# Shaping a minibinder for a UBX domain-containing protein

The starting design is a 78-residue minibinder whose two helices rest against a UBX domain-containing protein from Gemmatimonadota. The target sequence may represent just one domain of that protein. Every structure here, and every verdict on whether binding rises, falls or holds, is computed rather than measured.

Target sequence: MATQEPSILKKLLFRYDGAADSEKVKFTSAGGQDWQASLCLHSGTNPQSPRLLVMFRNRTRPKDPQRYTLVPPGYSKVPSEAAKQLSEDDLQKLLASSVEV

Starting design: SEYEREEAALIRRLKRLMRHRFDTGVDIMYIAQDIAAAGRATEKNRRDYERNTRLFRRLERQIRETIRRILEVRRRAQ

Here is the predicted structure of the unmutated complex.
Amino acid sequence: MATQEPSILKKLLFRYDGAADSEKVKFTSAGGQDWQASLCLHSGTNPQSPRLLVMFRNRTRPKDPQRYTLVPPGYSKVPSEAAKQLSEDDLQKLLASSVEV
Amino acid sequence: SEYEREEAALIRRLKRLMRHRFDTGVDIMYIAQDIAAAGRATEKNRRDYERNTRLFRRLERQIRETIRRILEVRRRAQ
Repeated sequence: MATQEPSILKKLLFRYDGAADSEKVKFTSAGGQDWQASLCLHSGTNPQSPRLLVMFRNRTRPKDPQRYTLVPPGYSKVPSEAAKQLSEDDLQKLLASSVEV
Repeated sequence: SEYEREEAALIRRLKRLMRHRFDTGVDIMYIAQDIAAAGRATEKNRRDYERNTRLFRRLERQIRETIRRILEVRRRAQ
């Protein structure tokens, strides 16, 4: 039901989720597709201690919905530093457990 | 035109609703992460999860209605 929304309105959501202060990393999924991970701090609806979020965009299939998940504890809260700490294998695992936006 | 102003207002509303829905989804994920880390859900966790789930569903309905209004404005402008 929600999947029948016009594509232009989904593009508006995509641009909104691309925060300017995010750190972007390209990687290849386990299935051989090219992806981009965008790491940013996000606090949800109320101001509070933000947590590191990762947004995934499929570069091989750019019409596919974006995906996201929380980065687990133990990584830097600075997106550029977290990007250095996350291996390709780590990103593949996070992608596998991510949810659609 | 009046149609252009009406559509622009509805698009601003749509962006605000989509941001709110996304932020509410992140709140739900935070609660789930806290429950997993603790190994159990507190009463506060359950209340917050339920409240945020209800809000998420309400925002989805409002988004669908706002989209419908945008499409109607575009149809009238033809």

Helix 1 of the binder supplies most of the interface. Its L14 and M18 lean on a target helix around L9, while its F22 nestles among target D17, H42, L53, M55, Y68 and V101. Binder D23 and D27 form hydrogen bonds with target H42 and T45, respectively. Further along, binder M29 lies across the target strand from Y68 to L70, and binder Y30, Q33 and D34 gather around target R51. Helix 2 contributes I67 and L71, which meet the target near its N-terminus.

## Trial 1

Q: What happens when helix 1 takes four substitutions at once, L14M/R19F/D27S/M29R?

A: The variant roughly ties the starting design in silico and is not kept. Binder residue 14 moves from target L9 to L12, and F19 reaches target F14 as well as Y16. The shorter S27 still hydrogen-bonds to target T45 but loses the aspartate's packing. R29 stays against target Y68 and L70, trading T69 for V99. Gains and losses may cancel, but no single effect can be separated out.

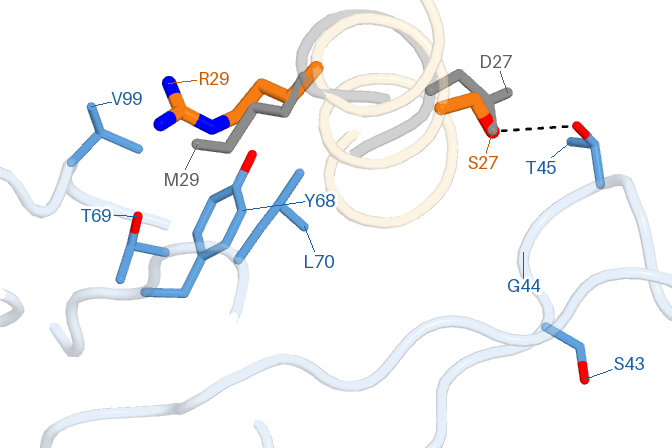
M29R and D27S are shown with old side chains in gray, new ones in orange, and target residues, including T45, Y68, L70 and V99, in blue. The close-ups each come from a single predicted structure, whose polar contacts are dashed; the text follows the consensus of the predictions, so the two can differ.

## Trial 2

Q: How does the design respond to F22G, which removes a side chain from helix 1?

A: It underperforms the starting design by a wide margin in silico. The phenylalanine ring sits among target H42, L53, M55, Y68 and their neighbours, and with glycine the binder cannot be placed reliably. Lost nonpolar packing is a likely cause, and glycine's flexibility may also weaken the helix.

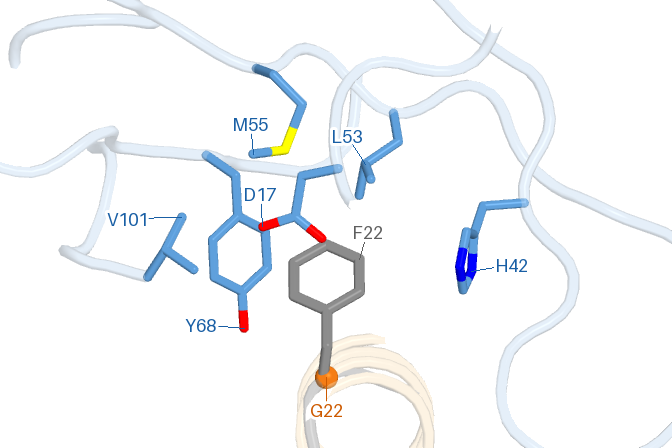
F22G is laid onto the earlier design's pose, amid target H42, L53, M55 and Y68.

## Trial 3

Q: What does a bulkier side chain do in helix 1, with M18W?

A: Computed performance hardly moves, so methionine stays. Tryptophan keeps the contacts with target L9 and L13 and extends to V101, while binder K15 settles against target L12. There appears to be room for the ring, but filling it brings no predicted advantage.

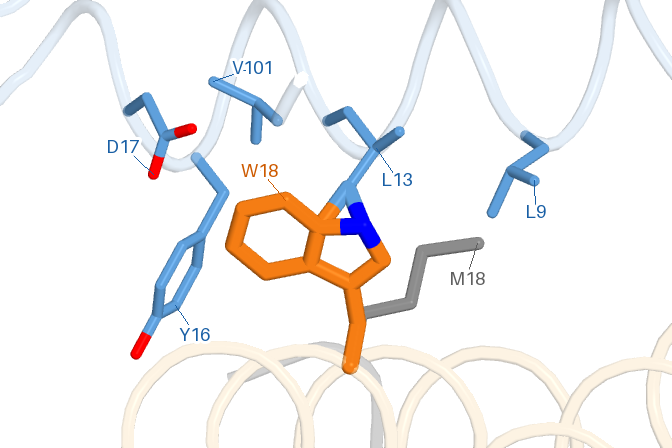
M18W appears beside target L9, L13 and V101.

## Trial 4

Q: K15L swaps a charged residue in helix 1 for a nonpolar one. How does it fare?

A: In silico, it underperforms the starting design. Lysine only grazes target L12, whereas leucine rests against target L13. That looks like a sensible hydrophobic pairing, so the contacts do not explain the loss.

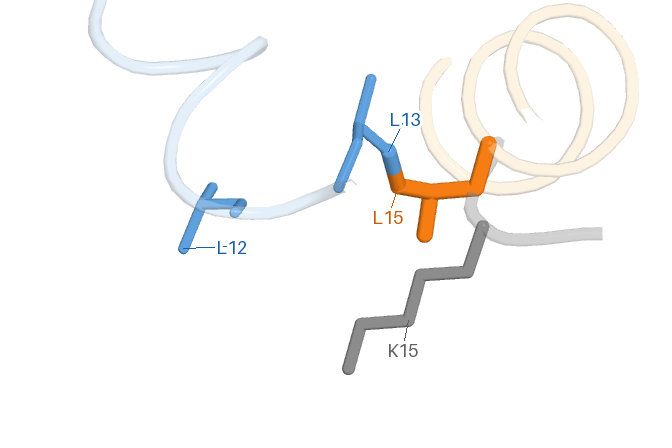
K15L is shown with target L12 and L13.

## Trial 5

Q: What comes of M29L, an exchange between nonpolar residues in helix 1?

A: This variant outperforms the starting design in silico and becomes the best design so far. Leucine touches the same target strand residues as methionine: Y68, T69 and L70. With the partners unchanged, the gain may come from a better fit, or from leucine having less flexibility to give up when it settles onto the strand.

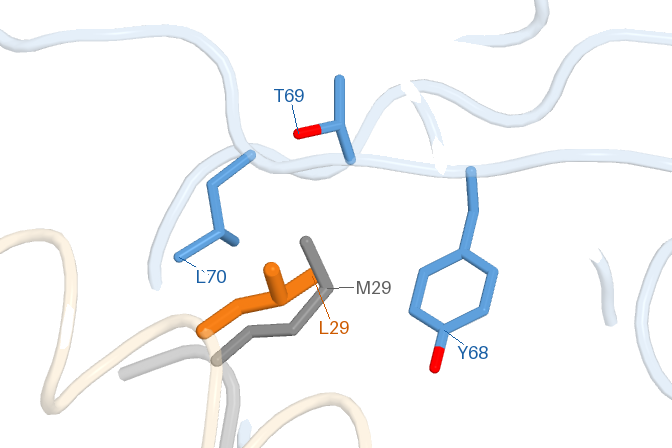
M29L faces target Y68, T69 and L70.

## Trial 6

Q: With L29 in place, what is the effect of E7D/R21K/V26L/A36E, all in helix 1?

A: Together they outperform the best design so far in silico, and all four are carried forward. Where R21 just brushes target V101, K21 hydrogen-bonds to the backbone of target E100 and V101, despite lying near the like charge of target K10. V26 touches target H42 and G44, while the longer L26 spans H42 and Y68. Binder positions 7 and 36 make no lasting target contact before or after.

The pose also shifts. Binder I11 and M18 gain target L13, and L14 gains target L9, while binder F22 and D23 let go of target H42. The new contacts at 21 and 26 are plausible contributors, but the credit belongs to the set.

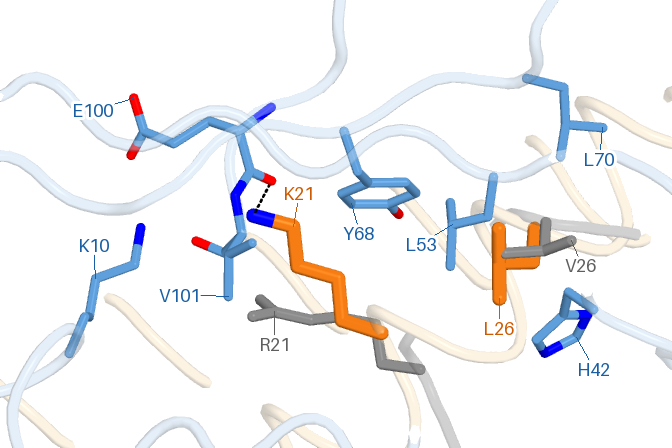
V26L and R21K are drawn with target K10, H42, Y68, E100 and V101.

## Trial 7

Q: Turning to helix 2, what does R74M do?

A: It performs on a par with the best design so far in silico and is set aside. The arginine's hydrogen bond to target Q4 disappears, and methionine finds no stable partner. Binder L14 and I70 also lose target L9. The bond to target Q4 therefore seems dispensable.

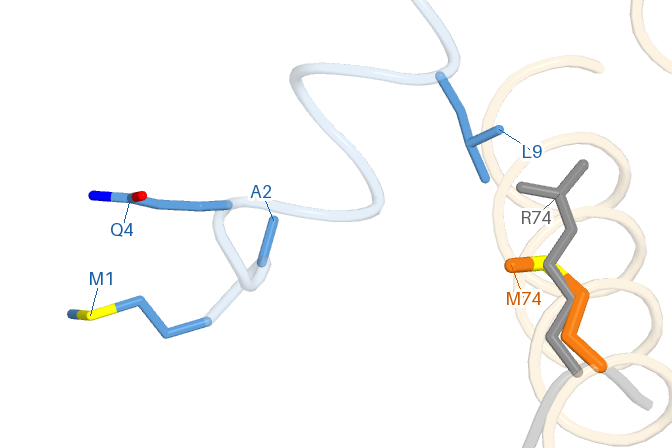
R74M is shown with target M1, A2, Q4 and L9.

## Trial 8

Q: What if L29E puts an acidic residue into helix 1?

A: The variant underperforms severely in silico. Leucine covers target Y68, T69 and L70, but glutamate yields no trustworthy pose. A carboxylate probably pays heavily for shedding water against this patch. Arginine is tolerated here within the combination of trial 1, perhaps because its longer chain can pack while holding its charge clear.

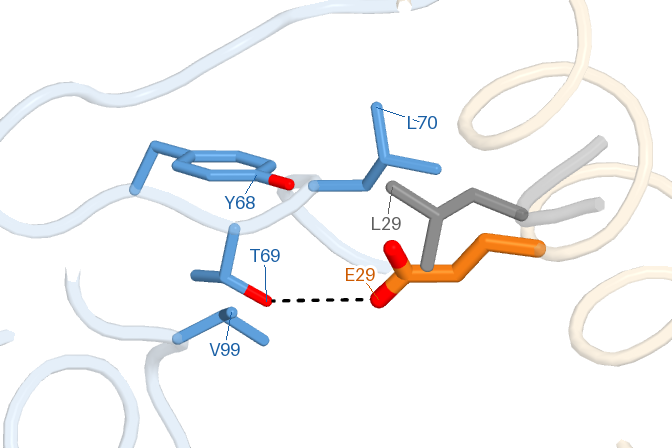
L29E appears with target Y68, T69, L70 and V99.

## Trial 9

Q: How does a small, branched side chain fare at position 22, with F22V?

A: It comes out about level with the best design so far in silico, and F22 is retained. In the current pose, phenylalanine contacts target F14, Y16, M55 and Y68, with a backbone hydrogen bond to Y68. Valine touches target Y16, Y68 and V101. The binder shifts, moving its L14 and K15 from target L13 to L12, and this alternative seating may make up for the missing ring.

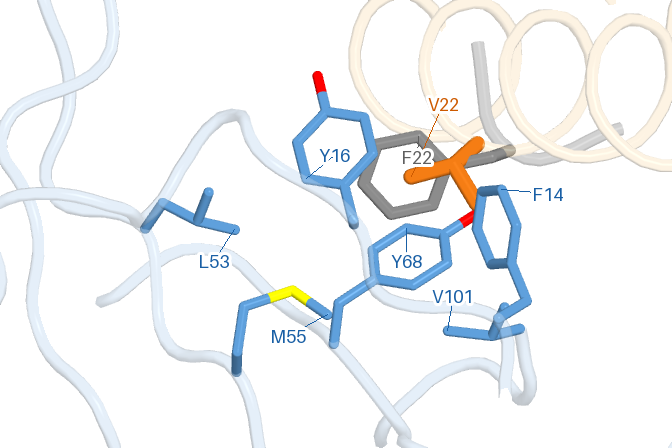
F22V is shown among target F14, Y16, M55, Y68 and V101.

## Trial 10

Q: Does R74L, in helix 2, behave differently from R74M?

A: No, the computed result is again essentially unchanged, and arginine remains. Leucine gives up the hydrogen bond to target Q4 without replacing it, and binder M18 loses target L13. Neither nonpolar residue finds a steady resting place on the target.

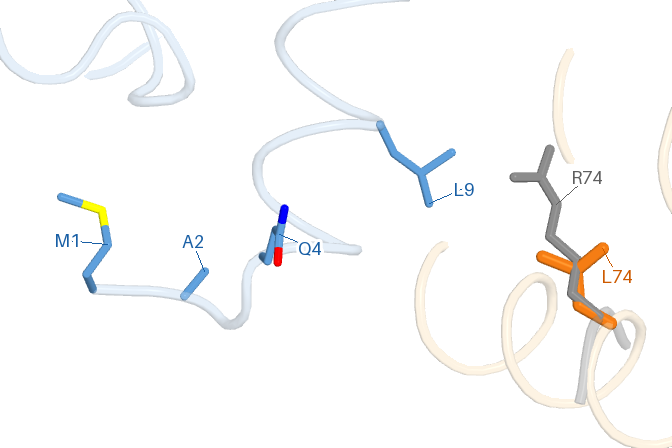
R74L is drawn with target M1, A2, Q4 and L9.

## Trial 11

Q: What about Q78V, at the binder's C-terminus?

A: The two designs are about even in silico, so the substitution is dropped. Glutamine skims target M1 and A2, and valine skims only M1. Chain ends are often mobile, which may be why such light contact counts for little.

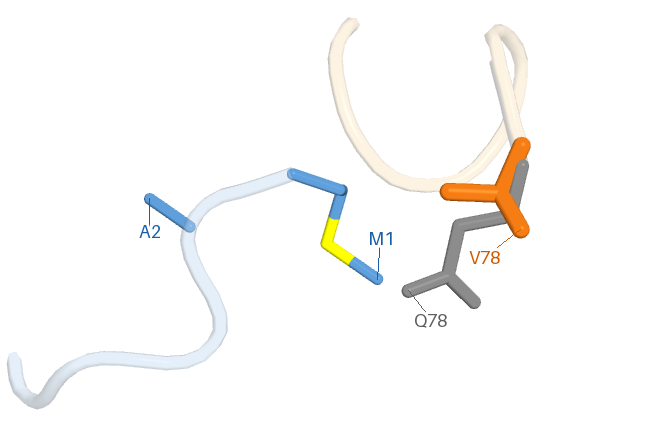
Q78V appears near target M1 and A2.

## Trial 12

Q: What follows when K15Y brings an aromatic ring to helix 1?

A: The design underperforms the best design so far by a large margin in silico. Lysine now lies against target L13, whereas tyrosine engages target I8, K11 and L12 in a shifted pose. Binder I11 and L14 leave target L13 for I8, and L14 also loses target L9. The ring may draw the helix into a poorer alignment. Since leucine also does worse here, lysine's charge or flexibility may matter.

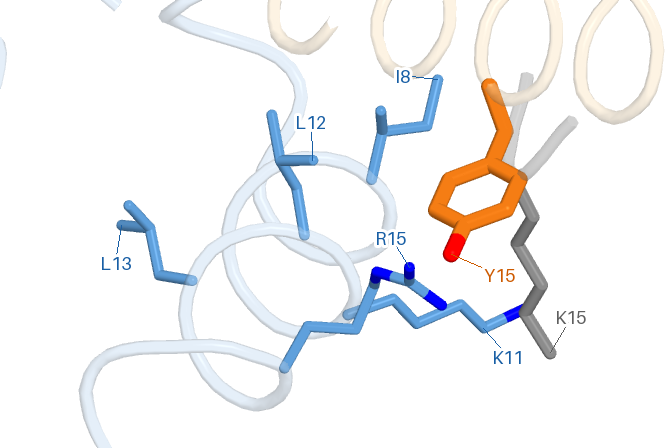
K15Y is shown with target I8, K11, L12 and L13.

## Trial 13

Q: F22L keeps position 22 hydrophobic but removes its ring. Where does that leave the design?

A: It underperforms in silico. Leucine holds on to target Y16 and Y68 but loses F14, M55 and the backbone hydrogen bond. Elsewhere, binder L14 and I70 lose target L9, and binder I67 loses target K10. One reading is that leucine sheds contacts without finding the alternative seating available to valine.

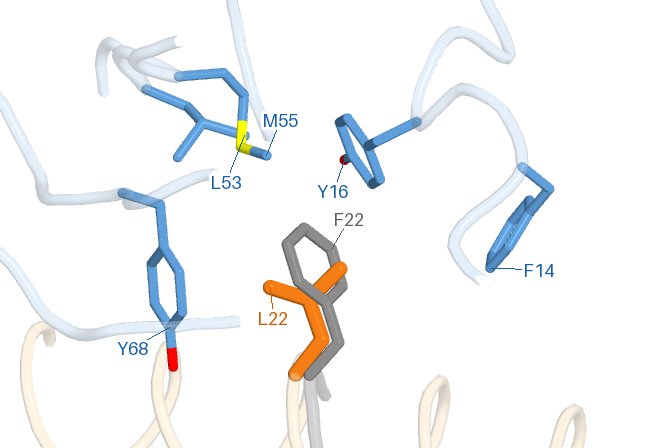
F22L sits among target F14, Y16, M55 and Y68.

## Trial 14

Q: And how does the small, polar threonine do, in F22T?

A: It roughly matches the best design so far in silico, without replacing it. Of the ring's partners, threonine keeps target Y16 and Y68, and the pose shifts so that binder I11, L14 and K15 meet target L12. Threonine and valine both branch at the beta carbon, suggesting that shape can matter more here than hydrophobicity alone.

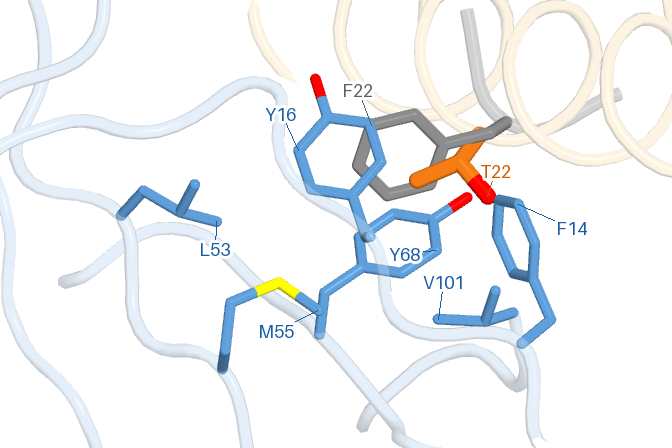
F22T is drawn with target F14, Y16, M55 and Y68.

## Trial 15

Q: What happens with asparagine at the same position, F22N?

A: This variant sharply underperforms in silico. Asparagine preserves the backbone hydrogen bond to target Y68 but packs only against Y16. The binder again slides toward target L12, so that shift alone is no rescue. Asparagine lacks beta branching, and its polar amide probably suits these aromatic surroundings poorly.

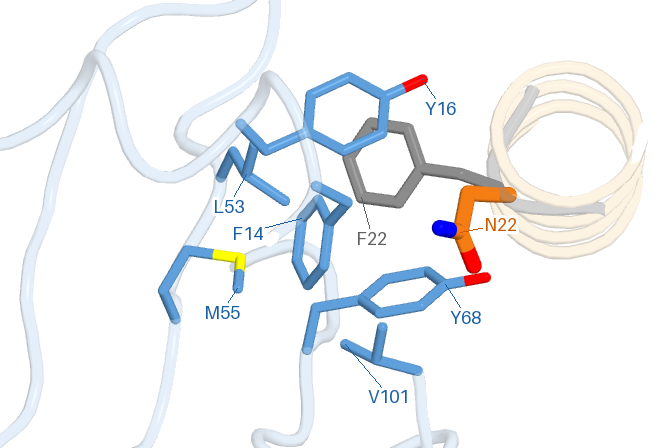
F22N appears among target F14, Y16, M55 and Y68.

## Trial 16

Q: What is the effect of trimming a ring from helix 2 with F56A?

A: Performance holds steady in silico, and the best design so far stands. The phenylalanine's contact with target V99 is lost, and alanine makes no lasting contact of its own. Meanwhile, target K10 gains a salt bridge with binder E60 and packing from binder I63. Either the ring contributes little or these new contacts offset its loss.

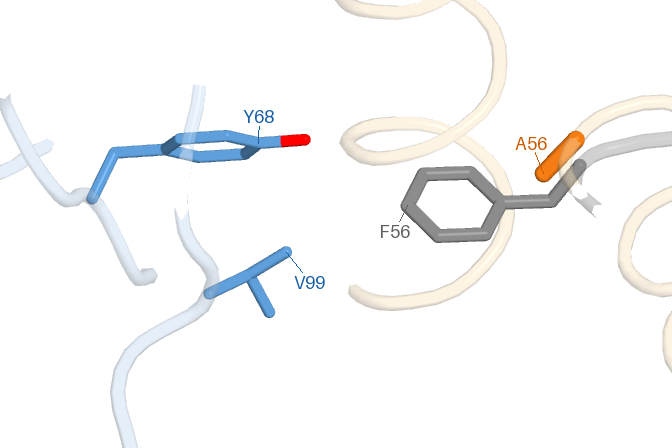
F56A is shown with target Y68 and V99.

## Trial 17

Q: How does position 22 take to a larger aromatic residue, F22W?

A: In silico, the variant underperforms heavily. Phenylalanine fits between target F14, Y16, M55 and Y68, but with tryptophan no dependable arrangement of the complex emerges. The double ring is probably too large for the site, though there is no reliable pose to confirm a clash.

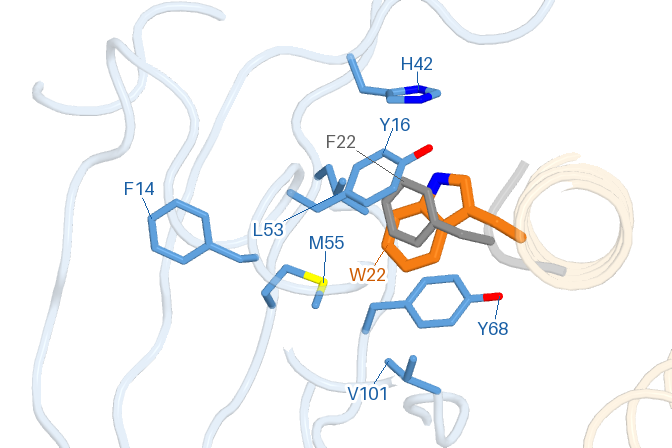
F22W is drawn with target F14, Y16, H42, M55 and Y68.

## Trial 18

Q: What does a charge reversal in helix 2, E60K, bring?

A: It outperforms the best design so far in silico and is carried forward. Neither glutamate nor lysine has a persistent target contact, and the only change elsewhere is that binder M18 loses target L13. The contacts do not explain the gain. An effect on overall charge or on the binder's own fold is possible, but speculative.

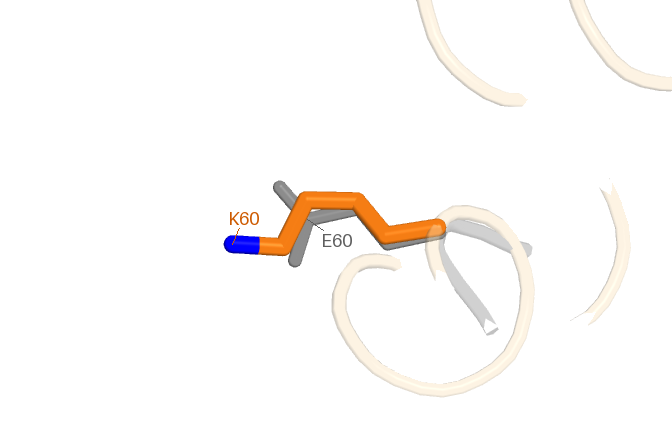
E60K is shown with no target residue close enough to draw.

## Trial 19

Q: What happens when K21F replaces a lysine in helix 1 with an aromatic residue?

A: The result is a design that greatly underperforms in silico. Lysine hydrogen-bonds to the backbone of target E100 and V101, and the phenylalanine variant has no convincing pose. The substitution removes a like charge near target K10, but the ring cannot donate hydrogen bonds. This suggests that a polar link to the target's C-terminus is worth more than relief from that repulsion.

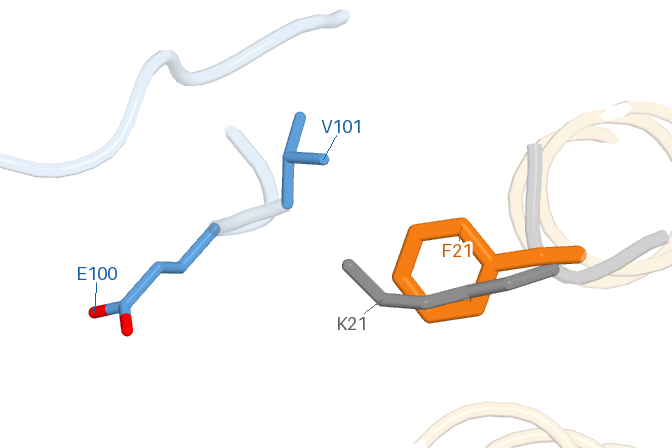
K21F appears with target E100 and V101.

## The best design overall

The design from trial 18 is the best overall, carrying E7D/R21K/V26L/M29L/A36E/E60K. It far outperforms the starting design in silico, and its interface is predicted with confidence.

Final design: SEYEREDAALIRRLKRLMRHKFDTGLDILYIAQDIEAAGRATEKNRRDYERNTRLFRRLKRQIRETIRRILEVRRRAQ

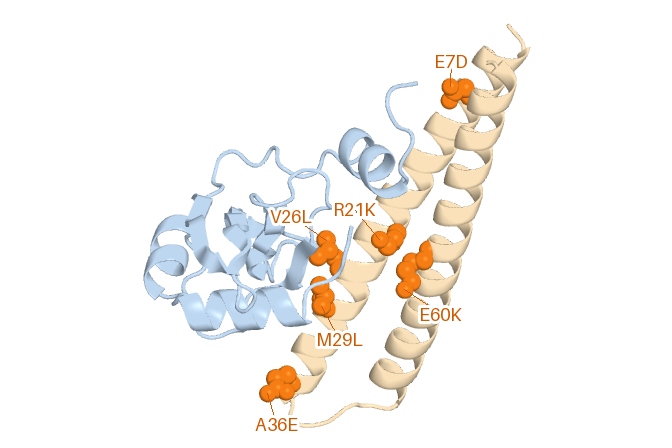
The whole final complex shows the target in pale blue, the binder in pale orange, and the side chains that differ from the start as orange spheres.

## What this target wants from a binder

The predictions favor a helix with a well-fitted nonpolar centre. Binder F22 sits against target F14, Y16, M55 and Y68, binder L26 against target H42 and Y68, and binder L29 along the target strand from Y68 to L70. Leucine is preferred to methionine at 29. At 22, valine and threonine can stand in for phenylalanine, with a shifted pose and no gain.

Polar contacts border this centre. Binder K21 reaches the target's C-terminal backbone, while binder Y30, Q33 and D34 engage target R51, although those three are never varied. Binder I11, L14, K15, M18, I67 and I70 cover the target helix around L9 and L13, with lysine the best residue tried at 15. Lysine is also favored over glutamate at binder position 60, for reasons the contacts leave open.

The predictions argue against glycine, asparagine, tryptophan and, less strongly, leucine at binder position 22. They also disfavor glutamate at 29, phenylalanine at 21, and leucine or tyrosine at 15. The substitutions tried at 18, 56, 74 and 78 make little difference. Added hydrophobic bulk does not by itself improve predicted binding, so the favored approach is to match side-chain shape around target Y68 and keep a hydrogen-bond donor facing the target's C-terminus.